The target is a pyrimidine dimer DNA glycosylase from the DPANN group, and the starting design is an 87-residue minibinder. All structures and binding outcomes described here are computed, not measured.

Target sequence: MRMWMIEPELLCRQHLLGEHFEIHKAAGNLRHSGKWTKSLTRKGFLEPQNFLSRHNKLVIEMERRGFMHNSPLNVSDIDLPDGNVNTEMSVRDLRKRCGECLKR

Starting design: GEEDFFFDGDFSVEDFENELREMARDPRFRRVLEKVRRKGISIRTIFSGFNRFFDRAVEREEEDDDGDSPDSMYEFLFDFLLRMAAQ

A model of the two together, with the target as the first chain:
């Protein structure tokens, strides 16, 4: 579970859709215990303060690709912890895991 | 708490189905999803099953000090579907 935080255009279909889905699940987790979301934030895999801005960037790229979606994100009722994602590490990990990302 | 096992917020089963439909434009993903659906398993059942699978998996990663590169959401979802298809 992690945000990539790289340019959405660099993500393949599966990882683009996956990060979009992830933000919704992590925001939902914060509305309850927030346990795993806070843990991953401390480890540098999530930036909850940027959930909305990242979600909207992902949605823009999804729309550019013609993907159907109807999943607005509302985080106004959530206390969002601060995190920092290392995008160099994101690129390194995607290169190992995915043959489709980073080809743009 | 234990309430962490359910998916909450503004993301519905219909939103999950839309995500699956777009992911299924990839032939490998489509083949696995179709195998699960041919068993008569509904999208709602996939959604609830995945939420439980995911929550259990992230709890294991919290205990792993050497796990500094967790699986992505897509990797969790595809692995879950492979497991369902194999049952």
């Amino acid at each position: 579970m992690r945000m990539w935080m790289i340019e959405p255009e660099l993500l393949c279909r599966q990882h683009l859709l996956g990060e979009h889905f992830e933000i919704h699940k992590a925001a939902g987790n914060l509305r309850h215990s927030g346990k795993w979301t806070k843990s991953l934030t401390r480890k540098g895999f999530l930036e909850p303060q940027n959930f909305l801005s990242r979600h909207n960037k992902l949605v823009i790229e999804m729309e550019r690709r013609g993907f159907m979606h109807n999943s607005p994100l509302n985080v106004s009722d959530i206390d969002l912890p601060d995190g920092n994602v290392n995008t160099e590490m994101s690129v390194r990990d995607l290169r190992k895991r995915c043959g489709e990302c980073l080809k743009r | 708490g234990e309430e962490d096992f359910f998916f909450d917020g503004d993301f519905s089963v219909e939103d999950f189905e839309n995500e699956l439909r777009e992911m299924a434009r990839d032939p490998r993903f489509r083949r696995v999803l179709e195998k699960v659906r041919r068993k008569g398993i509904s999208i709602r059942t996939i959604f609830s099953g995945f939420n439980r699978f995911f929550d259990r998996a992230v709890e294991r990663e919290e205990e792993d000090d050497d796990g500094d590169s967790p699986d992505s959401m897509y990797e969790f979802l595809f692995d879950f579907l492979l497991r369902m298809a194999a049952q």

The binder's Phe7, Phe11, Phe16, Phe50 and Met73 gather around target Phe21, while its first helix lies against target Gln14 and Leu17. Its third helix runs past target Lys25 and Trp36, and the following loop reaches target Met1 and Arg97. Each candidate is compared with the working design, the best so far, and its changes carry forward only if it is favored.

## Candidate 1

Glutamine goes in place of Phe54, which packs against target Met1, Lys25 and Trp36. Predicted affinity is essentially unchanged. Gln54 touches only Lys25 but hydrogen-bonds to it, which may offset the lost aromatic packing.

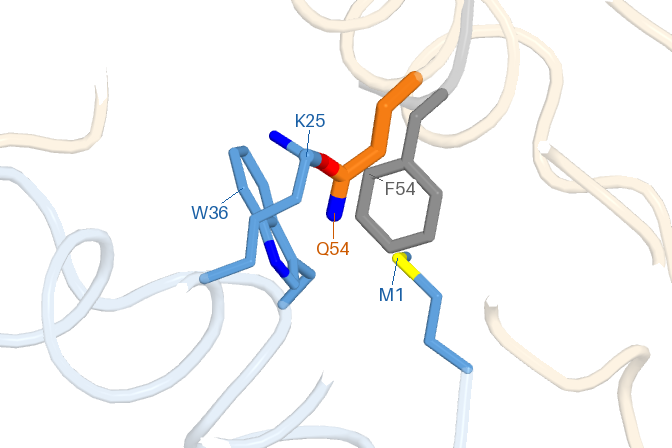
Glutamine (orange) in place of Phe54 (gray), with target Met1, Lys25 and Trp36 (blue). Throughout, dashed lines are the polar contacts of just the one model drawn; the text counts only contacts that most of the models share.

## Candidate 2

This candidate has tyrosine in place of Asp15, a neighbor of target Ser71. The calculation disfavors it. Tyr15 hydrogen-bonds to target His20 and adds packing on Phe21 and His24, but the binder shifts and loosens its contact with target Leu17. The ring probably needs more room than the original pose allows.

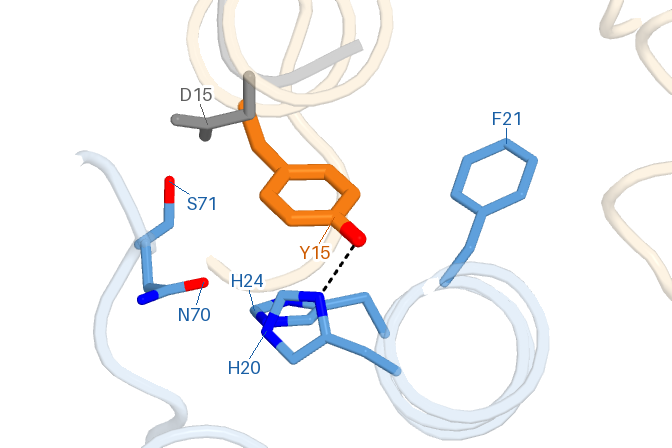
Tyrosine in place of Asp15, with target His20, Phe21, His24 and Ser71.

## Candidate 3

Leucine stands in place of Phe50, which rests on target Phe21, and serine in place of Pro70, which contacts target Phe45 and Arg97. The prediction hardly moves. Leu50 has no consistent partner, and Ser70 keeps only the backbone hydrogen bond to Arg97. A new salt bridge from binder Asp65 to target Lys43 may compensate.

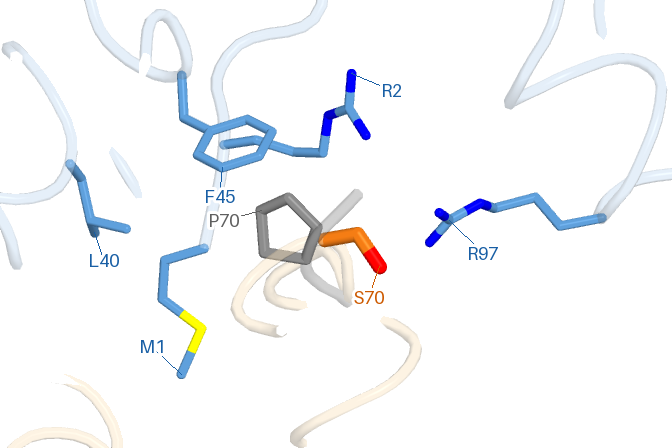
Serine in place of Pro70, with target Phe45 and Arg97.

## Candidate 4

Proline goes in place of Met23, which packs against target Gln14 and Leu17 and hydrogen-bonds to Gln14 through its backbone. Predicted affinity decreases sharply. Pro23 merely grazes target Arg13, and the binder shifts. Proline is short and lacks a backbone NH, so it likely both vacates the site and distorts the first helix.

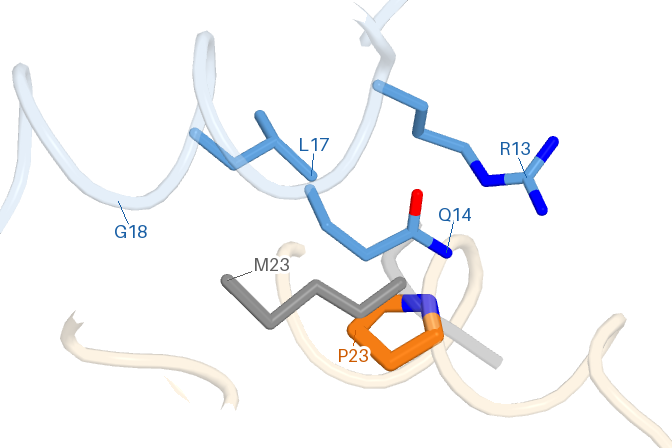
Proline in place of Met23, with target Arg13, Gln14 and Leu17.

## Candidate 5

The changes are leucine in place of Pro70, beside target Phe45 and Arg97, and glutamine in place of Glu75, which forms a salt bridge with Arg97. The modelled interface holds level. Leu70 settles against target Met1, Leu40 and Phe45, while Gln75 makes no lasting contact. Hydrophobic packing may balance the lost bonds to Arg97.

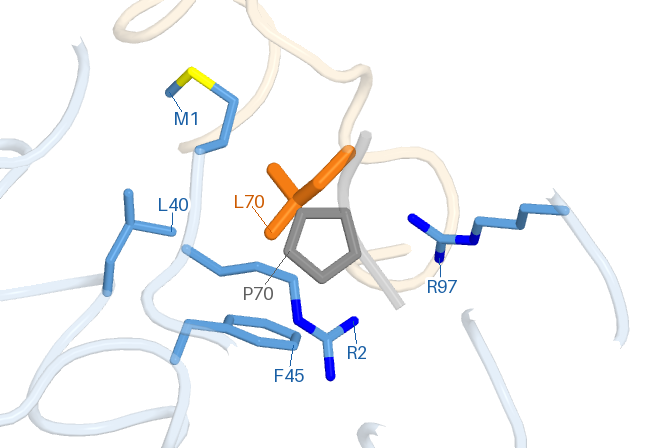
Leucine in place of Pro70, with target Met1, Leu40, Phe45 and Arg97.

## Candidate 6

Arginine goes in place of Phe54, which touches target Met1, Lys25 and Trp36, and isoleucine in place of Met73, which spans target Met1, Gly18, Phe21, Glu22 and Lys25. A large predicted loss follows. Arg54 forms a salt bridge with target Glu22, but neither new residue packs against Lys25. Thinner packing or a positive charge near that lysine could be responsible, and the two changes cannot be separated.

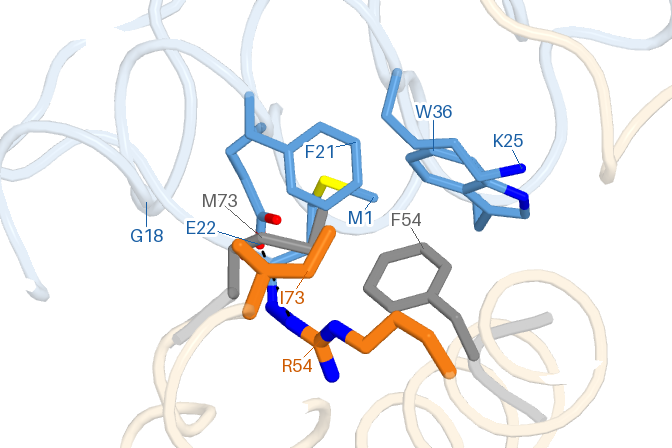
Isoleucine in place of Met73 and arginine in place of Phe54, with target Met1, Phe21, Glu22 and Lys25.

## Candidate 7

Leucine in place of Pro70, the neighbor of target Phe45 and Arg97, now appears alone. Predicted affinity decreases. Leu70 packs on target Met1 and forms a backbone hydrogen bond with it, but misses Leu40 and Phe45. Comparison with candidate 5 suggests that glutamine at position 75 offsets this cost, perhaps by letting the loop sit differently.

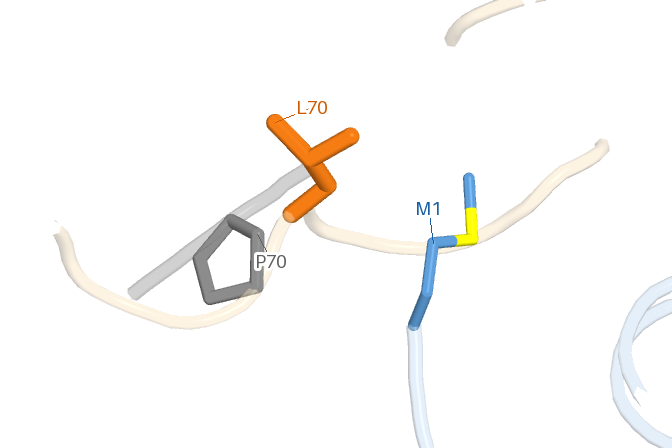
Leucine in place of Pro70, with target Met1 and the old binder overlaid on the new pose.

## Candidate 8

Here valine is in place of Phe16, which contacts target Phe21, and tyrosine in place of Glu75, the partner of target Arg97. The modelled interface deteriorates. Val16 loses contact, and Tyr75 only brushes Arg97. Candidate 5 gives up both original contacts without a net cost, so their loss alone does not explain the result.

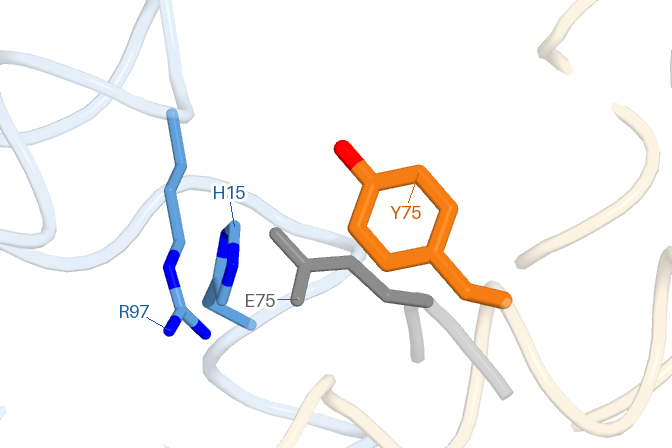
Tyrosine in place of Glu75, with target His15 and Arg97.

## Candidate 9

Phenylalanine goes in place of Tyr74, which lies against target Gln14, and serine in place of Glu75, paired with target Arg97. The calculation shows no clear preference. Phe74 retains the packing and Ser75 has no regular partner, suggesting that both the hydroxyl and the salt bridge are dispensable.

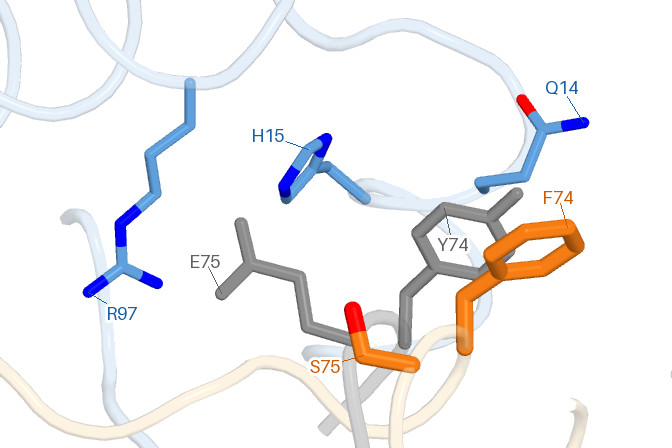
Phenylalanine in place of Tyr74 and serine in place of Glu75, with target Gln14, His15 and Arg97.

## Candidate 10

This candidate carries methionine in place of Val58, next to target Trp36, and leucine in place of Tyr74, next to target Gln14. The result is a predicted loss. Both contacts survive and Met58 also reaches target Met1, so the contacts offer no clear explanation.

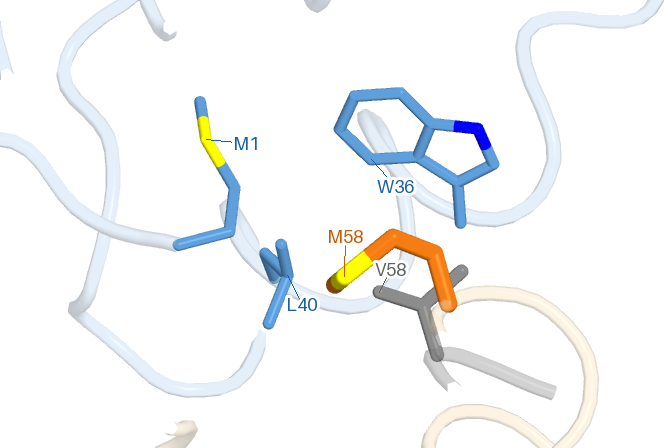
Methionine in place of Val58, with target Met1, Trp36 and Leu40.

## Candidate 11

Glutamine goes in place of the binder's Glu22, which touches target Leu17 and Phe67, and phenylalanine in place of Met23, which contacts target Gln14 and Leu17. The pair is strongly disfavored by the calculation. The packing persists and Gln22 gains a backbone hydrogen bond to target Arg13, but position 23 loses its bond to Gln14. Removing a negative charge near Arg13, or burying a ring without a polar partner, might contribute, though the size of the loss is unexplained.

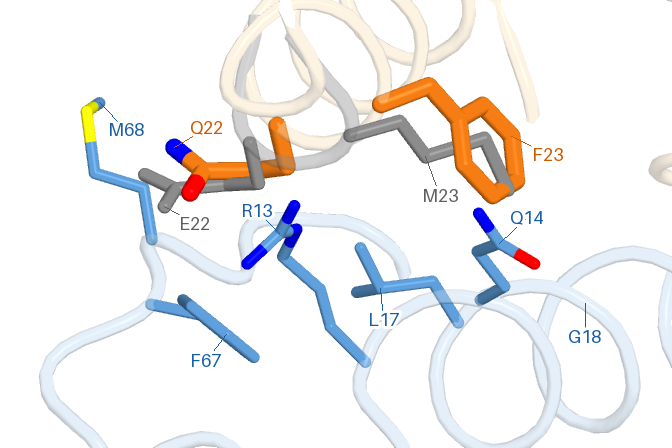
Glutamine in place of binder Glu22 and phenylalanine in place of Met23, with target Arg13, Gln14, Leu17 and Phe67.

## Candidate 12

The change is glutamine in place of Gly1, which has no stable contact with the target. Predicted affinity stays about the same. Gln1 makes none either, consistent with a terminus away from the interface.

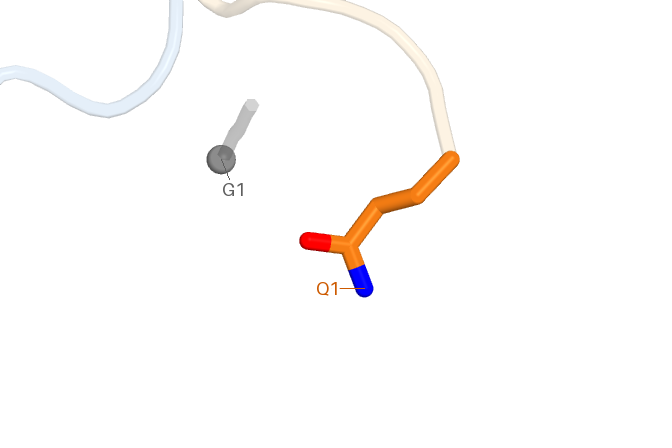
Glutamine in place of Gly1, with the old binder overlaid on the new pose and no target residue near enough to draw.

## Candidate 13

Glutamate goes in place of Phe29, which skims target Gln14, and tyrosine in place of Phe50, on target Phe21. Predicted affinity decreases. Both keep their contacts, but the binder shifts and its Asp55 loses a salt bridge to target Lys25. Added polarity at either position may disturb hydrophobic packing.

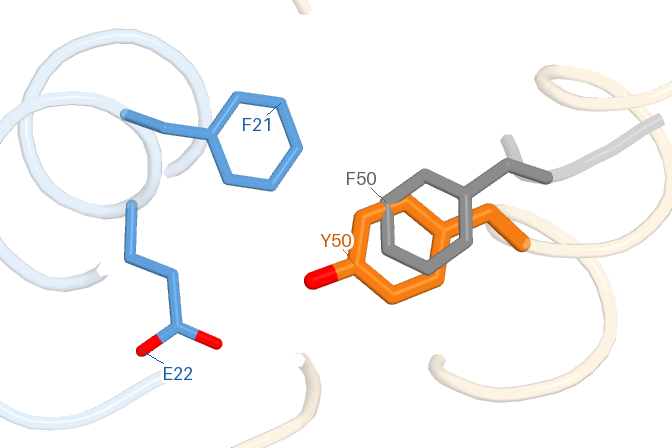
Tyrosine in place of Phe50, with target Phe21 and Glu22.

## Candidate 14

Alanine goes in place of Glu62, which rests against target Ser39. The modelled interface improves, and this becomes the working design. Ala62 packs on target Trp36 and Leu40, and its backbone hydrogen-bonds to target Ser39 and Lys43. A small nonpolar side chain probably lets the third helix approach this hydrophobic patch more closely.

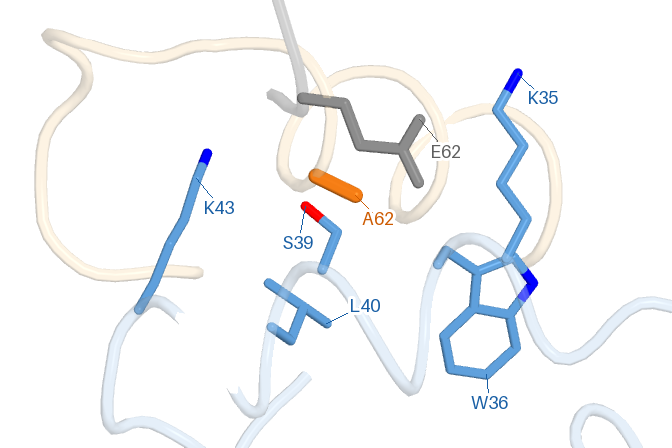
Alanine in place of Glu62, with target Trp36, Ser39, Leu40 and Lys43.

## Candidate 15

With Ala62 retained, tyrosine goes in place of Met23, against target Gln14 and Leu17, and arginine in place of Glu75, paired with target Arg97. There is a predicted gain, and both changes carry forward. Tyr23 keeps the packing and hydrogen-bonds to the backbone of target Gly18, which phenylalanine's side chain cannot do. Arg75 has no steady contact, making tyrosine the more plausible contributor, although neither change is tested alone.

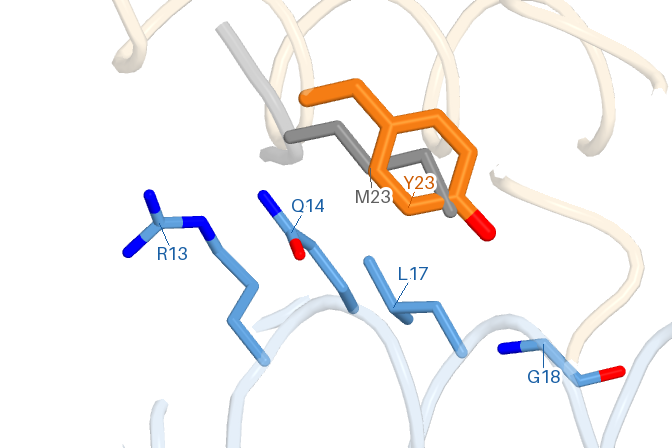
Tyrosine in place of Met23, with target Gln14, Leu17 and Gly18.

## Candidate 16

Threonine goes in place of Ser72, which lightly touches target Trp4, Gln14, His15, Gly18 and Glu22. The calculation disfavors the change. Thr72 packs against Trp4 and His15, but binder Asp8 and Gly9 lose hydrogen bonds to target Arg31, His32 and His24. The extra methyl may nudge the binder enough to loosen that loop.

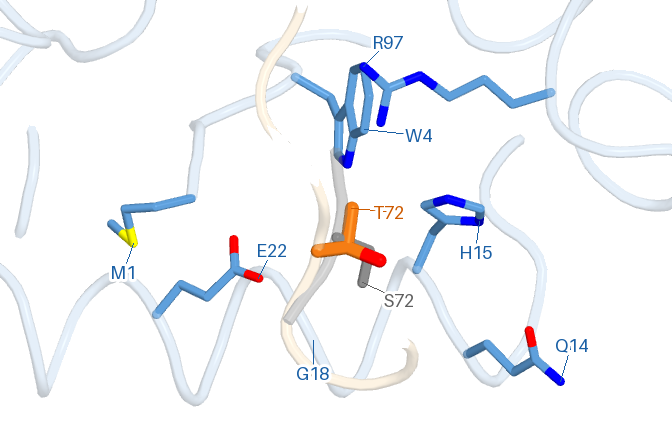
Threonine in place of Ser72, with target Trp4, Gln14, His15, Gly18 and Glu22.

## The final design

Candidate 15 is the best overall, combining Tyr23, Ala62 and Arg75. Its predicted affinity is far higher than that of the starting design, and its interface is modelled with confidence.

Final design: GEEDFFFDGDFSVEDFENELREYARDPRFRRVLEKVRRKGISIRTIFSGFNRFFDRAVEREAEDDDGDSPDSMYRFLFDFLLRMAAQ

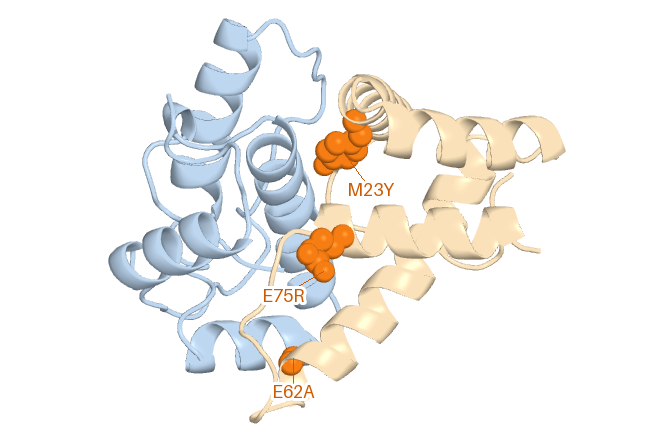
The final complex, with the target pale blue, the binder pale orange and the changed side chains as orange spheres.

## What the predictions favor

The predictions favor a hydrophobic center, with binder Phe11, Phe50, Phe54 and Met73 around target Phe21. At binder position 62, they favor a small nonpolar residue against target Trp36 and Leu40. At position 23, the best design has a tyrosine that both packs on target Gln14 and Leu17 and bonds to the Gly18 backbone. Around these sites, binder Asp10, Asp55, Asp65 and Asp71 pair with target Arg31, Lys25, Lys43 and Arg97, respectively.

Binder positions 1 and 75 appear permissive, and glutamine is tolerated at 54. The calculations argue against proline at 23, tyrosine at 15, leucine alone at 70 and threonine at 72. They also strongly disfavor Arg54 with Ile73, and Gln22 with Phe23. Extra local contacts bring no predicted benefit in several candidates where the rest of the interface loosens.